Designing a nanobody against a carboxypeptidase regulatory-like domain-containing protein

Our target is a carboxypeptidase regulatory-like domain-containing protein from the bacterial candidate phyla. The site we are looking at spans strands, loops and a helical stretch, and it mixes charged side chains with aromatic ones.

Here is the target, which may be one domain of the full protein: MTAKWARALAFCIAGLALASTATAEHEVFYRYVVLGYVKDVKGTPLRGVTVEVIREKTGFSYLAETDGEGFYVIVSRLGDESAGERLRVKAESQSTTIVARFDPQNHALERGTRLDFLGKKAVERPTWFASTLKRFLAR

And here is our binder, the starting nanobody: QVQLVESGGGLVQPGGRLRLSCAASGFDFSLADMQWYRQSPGTERELVAAIDSLIGQTDYGDSVKGRFTISRDNAKTTVYLEMNSLKPEDTATYYCSAQLGRTQYWGRGTQVTVSS

In silico complex, binder last:
């Protein structure tokens, strides 16, 4: 499952793309998803935390708030040319930099990573991205 | 020093069950994602099951889904693999692995043999 969210998002944008046909077909590969959990040092979920993804190249930022489990999903706008681009991710007083790693020639699979915050530590778990997204979308 | 010690392997008939344990020491277990791998002679080592350290999310190899269950006990610094409905194809050396940041640690392995 390449993620119901990716298809649902593309479908919603495709519904508008009757006025701009070029946008609908390329929507899946014009984004990079950052998702994960924000918890304190004891493992308690932190609800209502603003998480921000900032493209270092442009300064544009994308925001989401954590839910009751401390979970967040941020959809940032990165196309094929953005493979390897640096992203700064902030949660509360923490900041870390990640690299948007994906195969720019694969236009079928959702692009993204999992980034978790535990107390003052940020931990990237790229191999958990697809399964975490799948579990979220299957709710 | 980091130690991962597997136990619980052995000989079992097809359709049987086993429970593997992996006792961990020498690192902060609560920060480690834990995995079970297996390898048969002449094959590459393959992922069997994984459990993350943060939320306990699990993932399984396709050939073991629905039959095997990974779990962890942070208080005992131990990861488990419950293996049900065992098949001859499950015969392998099973290895415990801990992922801590970029570093992956391995146990010595325990043999599981499923034969009639």
């Amino acid at each position: 499952m390449t993620a119901k969210w990716a298809r649902a998002l593309a479908f919603c944008i495709a519904g508008l793309a009757l006025a701009s046909t070029a946008t609908a077909e390329h929507e899946v590969f014009y984004r990079y998803v950052v998702l994960g959990y924000v918890k304190d040092v004891k493992g308690t979920p932190l609800r209502g935390v603003t998480v921000e993804v900032i493209r270092e190249k442009t300064g544009f930022s994308y925001l989401a708030e954590t839910d009751g489990e401390g979970f967040y999903v941020i959809v940032s706008r990165l196309g094929d040319e953005s493979a390897g681009e640096r992203l700064r991710v902030k949660a509360e007083s923490q900041s870390t930099t990640i690299v948007a790693r994906f195969d720019p020639q694969n236009h079928a699979l959702e692009r993204g990573t999992r980034l978790d915050f535990l107390g003052k530590k940020a931990v990237e778990r790229p191999t958990w991205f697809a399964s975490t997204l799948k579990r979220f979308l299957a709710r | 020093q980091v130690q991962l010690v597997e136990s619980g392997g052995g000989l079992v008939q097809p359709g049987g069950r086993l429970r593997l344990s992996c006792a961990a020491s020498g690192f902060d277990f609560s920060l480690a994602d834990m995995q079970w791998y297996r390898q048969s002679p002449g094959t590459e080592r393959e992922l069997v099951a994984a459990i993350d350290s943060l939320i306990g999310q699990t993932d399984y190899g396709d050939s073991v889904k629905g039959r095997f269950t990974i779990s962890r006990d942070n208080a005992k610094t131990t990861v488990y693999l419950e293996m049900n409905s065992l098949k001859p194809e499950d015969t392998a050396t099973y290895y415990c692995s801990a992922q801590l940041g970029r570093t992956q640690y391995w146990g010595r392995g325990t043999q599981v043999t499923v034969s009639s």

Numbering runs sequentially along each chain, without an antibody scheme. All the structures and binding outcomes we discuss are computed, and none is measured.

At the start, the binder's CDR1 loop meets target Arg125 and Trp128, while CDR2 reaches from target Tyr37 across to Arg135. Each candidate is made from the running best and compared with it. Mutated residues always belong to the binder, and the partners they touch belong to the target.

1. We begin with p.Asp33Asn. In CDR1, Asp33 forms a salt bridge with target Arg125 and a hydrogen bond with Trp128. The candidate is predicted to bind far worse and has no reliable placement on the target. Asparagine is similar in size but neutral, so the lost charge is the likely cause.

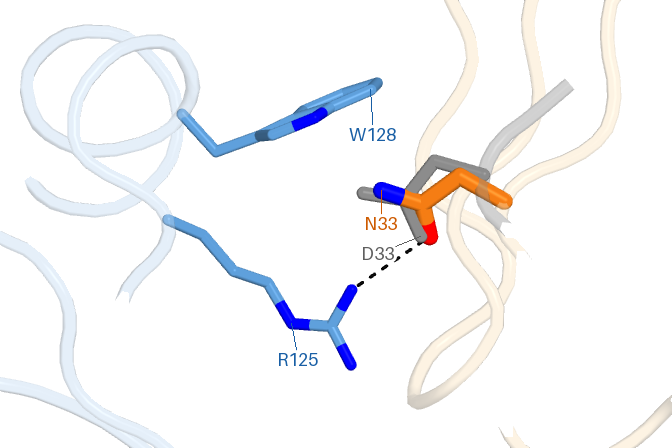
Here is p.Asp33Asn, with the old side chain gray, the new one orange, and target Arg125 and Trp128 blue. In every panel, a dashed line is a polar contact in that particular model; the discussion ignores those that don't recur across predictions.

2. Next come p.Asp33Thr, p.Leu54Ile and p.Ile55Leu. Asp33 pairs with target Arg125. In CDR2, Leu54 rests against Tyr37, Lys39, Asp116 and Leu118, and Ile55 against Tyr37. Together they are predicted to bind far worse. No dependable complex emerges, perhaps because the acid is gone again, though we cannot separate the mutations.

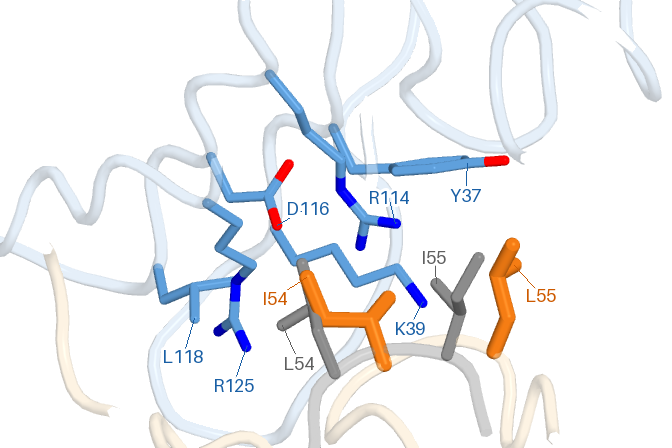
We see p.Leu54Ile and p.Ile55Leu near target Tyr37, Lys39, Asp116 and Leu118.

3. Now consider p.Leu54Tyr with p.Gln99Pro. Leu54 lies on the target's strands around Tyr37, while Gln99, in CDR3, has no lasting partner. This candidate is predicted to bind far worse, and its position is uncertain. Tyrosine may crowd the strands, or proline may distort CDR3.

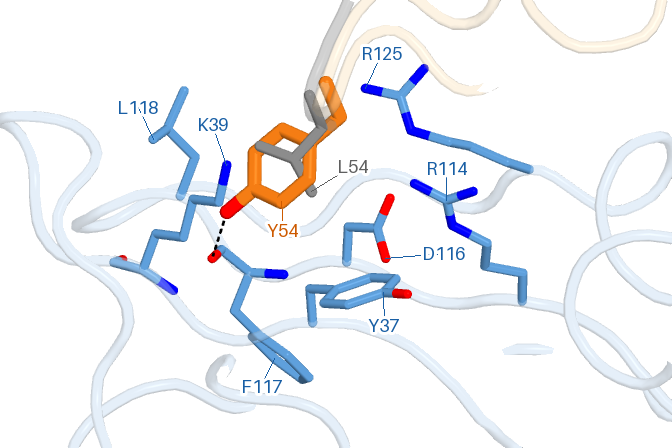
This is p.Leu54Tyr among target Tyr37, Lys39, Asp116 and Leu118.

4. Here we combine p.Leu31Trp, p.Asp33Trp and p.Ser53Asp. Leu31, in CDR1, grazes target Leu118, Lys121 and Arg125. Asp33 pairs with that arginine, and Ser53, in CDR2, hydrogen-bonds to it. The result is predicted to bind far worse, with no convincing pose. The tryptophans may be too bulky, and an acid at 53 apparently does not rescue the combination.

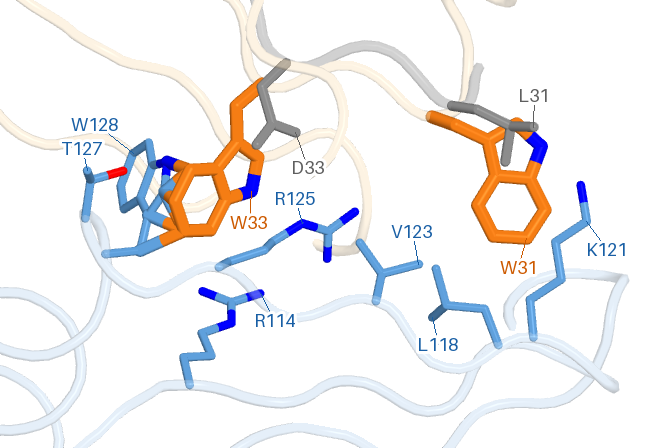
Mutations p.Asp33Trp and p.Leu31Trp appear with target Leu118, Lys121, Arg125 and Trp128.

5. What about p.Asp52Tyr? In CDR2, Asp52 makes a salt bridge to target Arg114 and leans on Trp128. With tyrosine, the nanobody is predicted to bind far worse. It cannot be placed reliably, which could reflect the missing charge, the large ring, or both.

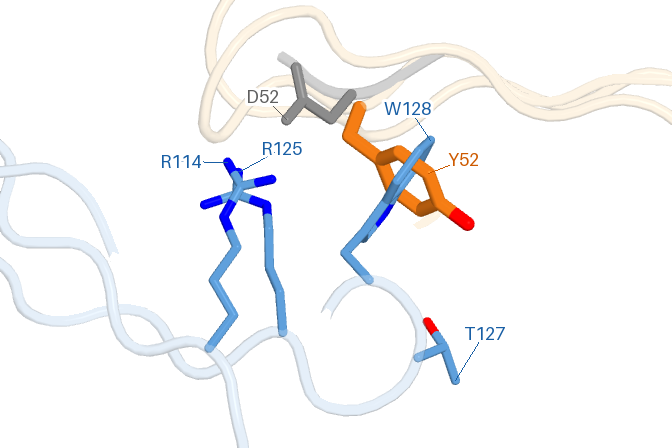
The p.Asp52Tyr variant is laid onto the earlier design's pose, beside target Arg114 and Trp128.

6. We turn to p.Asp52Asn with p.Thr58Ala. Asp52 pairs with target Arg114, and Thr58 only brushes Trp128. This pair is predicted to bind far worse, leaving the interface unresolved. Since threonine makes so little contact, the neutralized acid is the likelier explanation.

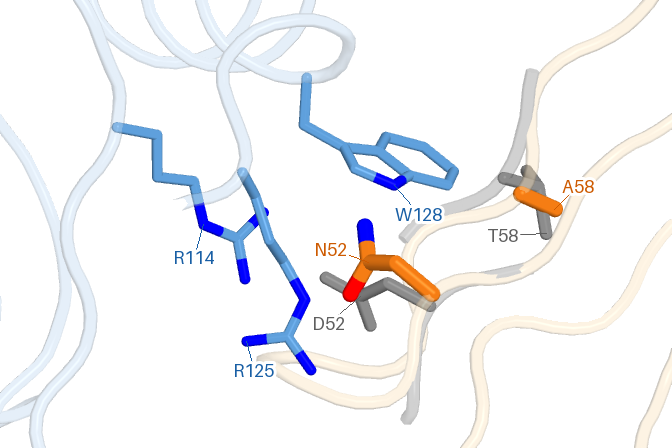
Laid onto the earlier design's pose, p.Asp52Asn and p.Thr58Ala appear near target Arg114 and Trp128.

7. Take p.Ser53Gln, at the serine that hydrogen-bonds to target Arg125. This candidate is predicted to bind worse. Glutamine scarcely touches Arg125, and binder Gln57 trades its hydrogen bonds to Arg114 and Thr132 for bonding to Arg135. Binder Arg102 gains a salt bridge to Glu124. The longer side chain probably fits poorly and shifts the loop.

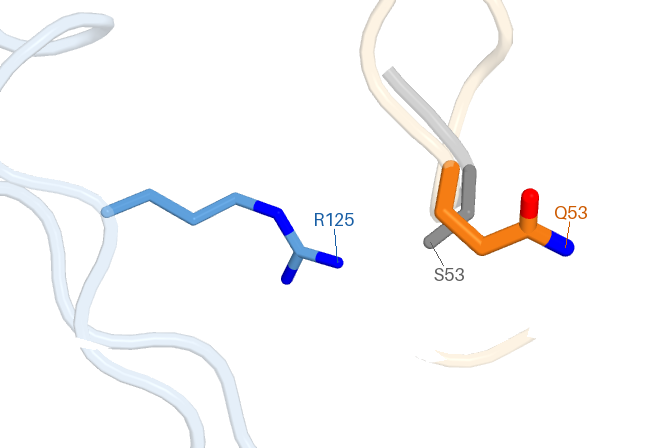
We see p.Ser53Gln beside target Arg125.

8. Now p.Asp33Met and p.Asp52Glu change the partners of target Arg125 and Arg114, respectively. The combination is predicted to bind far worse and gives no trustworthy pose. Glutamate keeps its charge whereas methionine has none, so suspicion falls on position 33, without proof.

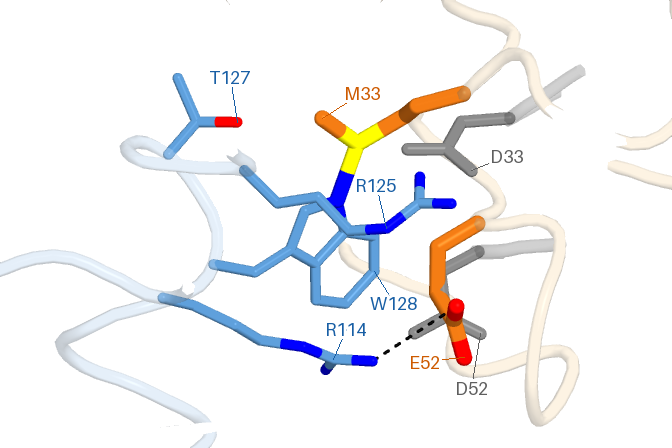
Here p.Asp52Glu and p.Asp33Met appear with target Arg114, Arg125 and Trp128.

9. Our next candidate carries p.Asp52Ala, p.Ile55Gln and p.Thr58Ser. The old residues respectively pair with target Arg114, lie against Tyr37 and skim Trp128. It is predicted to bind far worse, so the start remains the running best. With no reliable pose, we can only suggest that losing the acid and a hydrophobic contact is costly.

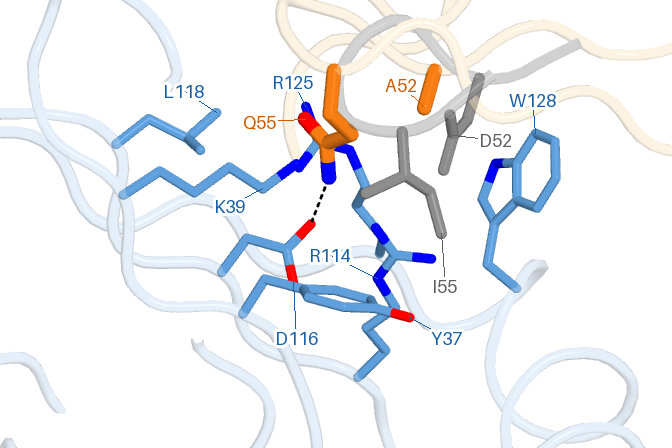
Mutations p.Ile55Gln and p.Asp52Ala are drawn with target Tyr37, Arg114 and Trp128.

10. Consider p.Ser53Ala, p.Leu54Ile and p.Arg102Tyr. Ser53 hydrogen-bonds to target Arg125, Leu54 covers the strands around Lys39, and Arg102, in CDR3, has no consistent contact. This candidate is predicted to bind better and becomes the running best. Ala53 only grazes Arg125, while Ile54 meets Lys39, Asp116 and Arg125, with a backbone hydrogen bond to Lys39. Tyr102 lies against target Arg101, Glu124 and Pro126 and hydrogen-bonds to Glu124. Elsewhere, binder Asp28 gains a salt bridge to Lys121, and binder Leu31 gains packing on Val123 and a backbone hydrogen bond to Arg125. Binder Gln57 loses its bond to Arg114. The broader interface plausibly explains the gain, but no single mutation can take the credit.

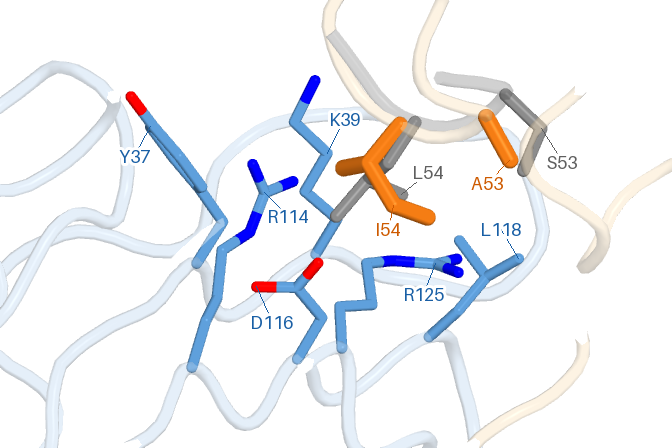
We see p.Leu54Ile and p.Ser53Ala with target Lys39, Asp116 and Arg125.

11. On that background come p.Asp33Val and p.Gln104His. Asp33 still engages target Arg125 and Trp128, while Gln104, in CDR3, has no regular partner. The candidate is predicted to bind far worse, and its placement becomes uncertain. Valine's side chain offers neither a salt bridge nor a hydrogen bond, making it the likelier cause.

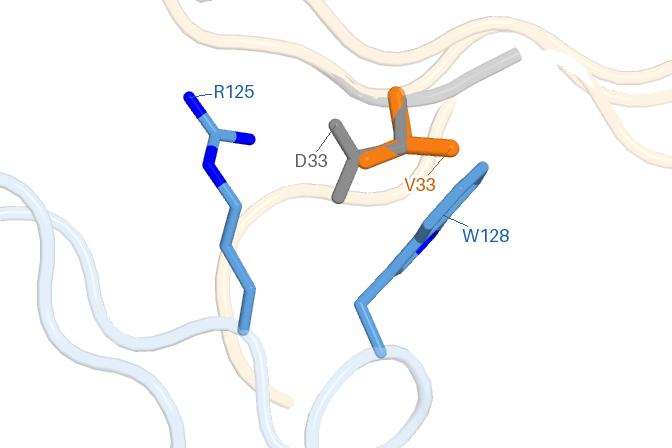
This is p.Asp33Val beside target Arg125 and Trp128.

12. Next are p.Leu31Ile and p.Ala53Ser. Leu31 touches target Val123 and has a backbone hydrogen bond to Arg125, which Ala53 just brushes. The pair is predicted to bind worse. Yet Ile31 keeps those contacts, Ser53 regains its bond to Arg125, binder Ile54 reaches Leu118, and binder Gln57 bonds to Arg114 again. The contacts do not explain this result.

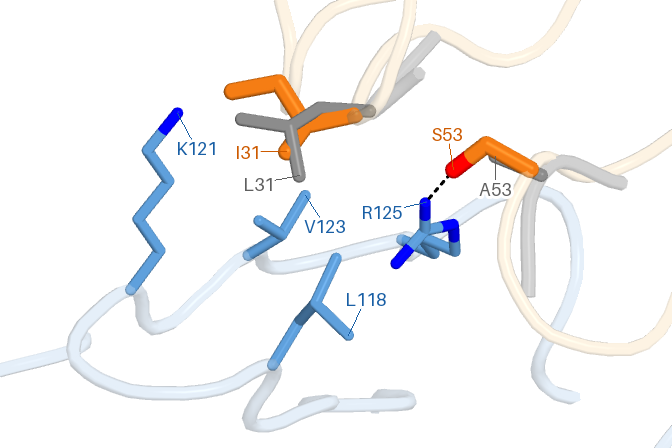
Here p.Leu31Ile and p.Ala53Ser appear near target Val123 and Arg125.

13. Now p.Asp33Asn comes with p.Gln57Glu. Asp33 pairs with target Arg125, while Gln57, in CDR2, rests on Trp128 and Arg135 and hydrogen-bonds to Ser131. This version is predicted to bind worse. Asn33 keeps its packing but holds Arg125 by a hydrogen bond in place of the salt bridge. Glu57 forms a salt bridge with Arg135 but leaves Trp128 and Ser131. These losses seem to outweigh the gains, which include contacts elsewhere with target Leu118, Tyr37 and Thr127.

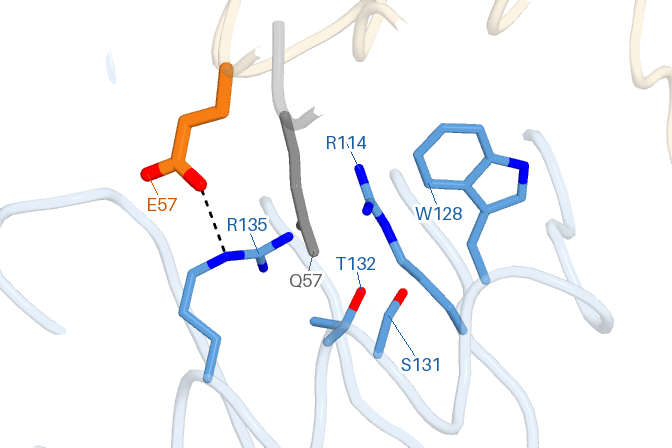
We see p.Gln57Glu among target Trp128, Ser131 and Arg135.

14. What happens with p.Asp52Glu and p.Gln99Leu? Asp52 engages target Arg114 and Trp128, and Gln99 now lightly touches Thr127. The candidate is predicted to bind better, and both mutations carry forward. The new residues keep the same contacts, while binder Leu31 adds Leu118 and binder Ile54 adds Tyr37. The longer acid may let the loops settle differently, though a contribution from Leu99 cannot be excluded.

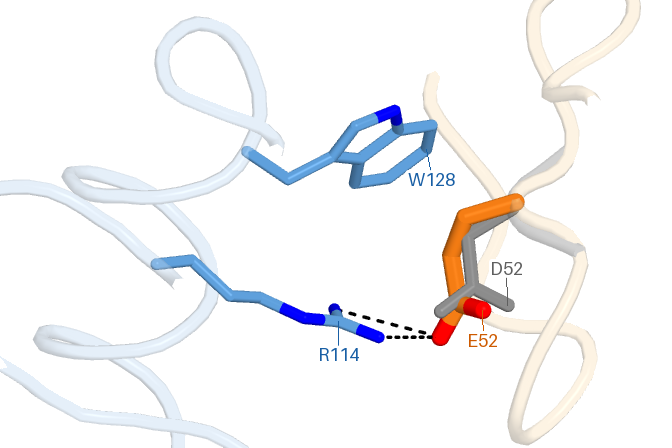
This is p.Asp52Glu with target Arg114 and Trp128.

15. We come to p.Gln57Met. Gln57 lies against target Trp128 and Arg135 and hydrogen-bonds to Ser131. With this mutation alone, the nanobody is predicted to bind better and becomes the running best. Met57 lies along Trp128, Ser131, Thr132 and Arg135, and binder Ile55 also reaches Arg135. Flexible, nonpolar packing along this helix appears to be worth more than the hydrogen bond.

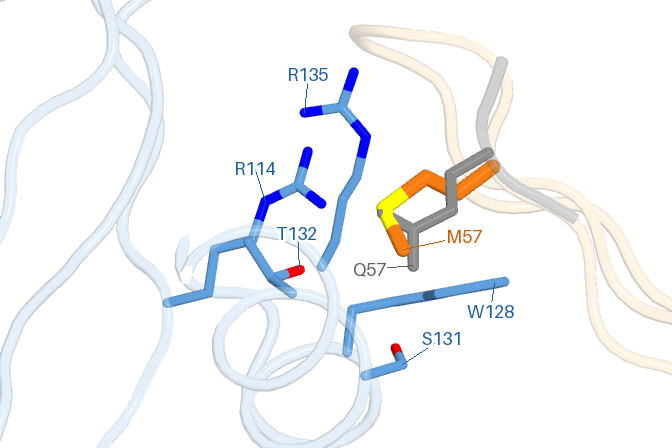
Here p.Gln57Met is drawn with target Trp128, Ser131, Thr132 and Arg135.

16. Now take p.Leu31Phe. Leu31 nestles against target Leu118, Lys121 and Val123, with a backbone hydrogen bond to Arg125. The phenylalanine version is predicted to bind worse, so leucine stays. Phe31 keeps the same contacts, which leaves the reason unclear, though a rigid ring may fit less comfortably.

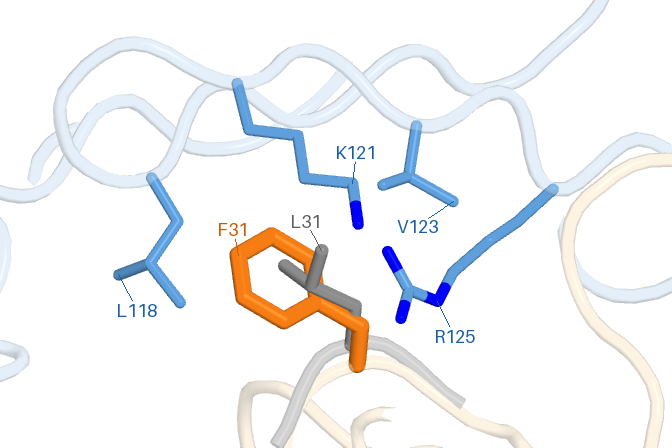
We see p.Leu31Phe near target Leu118, Lys121, Val123 and Arg125.

Our overall best is candidate 15, carrying p.Asp52Glu, p.Ser53Ala, p.Leu54Ile, p.Gln57Met, p.Gln99Leu and p.Arg102Tyr. It is predicted to bind far better than the start, with a confidently modelled interface.

Here is its sequence: QVQLVESGGGLVQPGGRLRLSCAASGFDFSLADMQWYRQSPGTERELVAAIEAIIGMTDYGDSVKGRFTISRDNAKTTVYLEMNSLKPEDTATYYCSALLGYTQYWGRGTQVTVSS

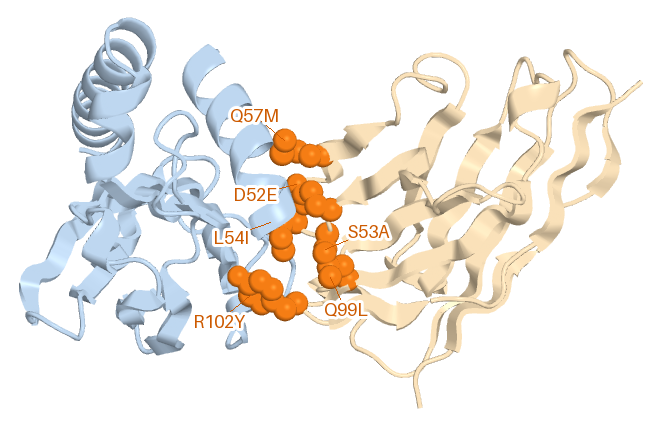
The whole final complex shows the target in pale blue, the binder in pale orange, and side chains that differ from the start as orange spheres.

So what does this target want? The predictions favor acids at binder positions 33 and 52, facing target Arg125 and Arg114, with Trp128 contacted by both and by binder Ala50 and Asp59. Around them, they favor nonpolar side chains: leucine at 31 and isoleucines at 54 and 55 against the strands, and methionine at 57 along the helix. A small residue at 53 and tyrosine at 102 belong to the favored combination, although their separate contributions are unknown, and binder Asp28 adds a salt bridge to target Lys121. The predictions argue against removing the charge at 33 or 52, placing glutamine at 53, or putting an aromatic ring at 31.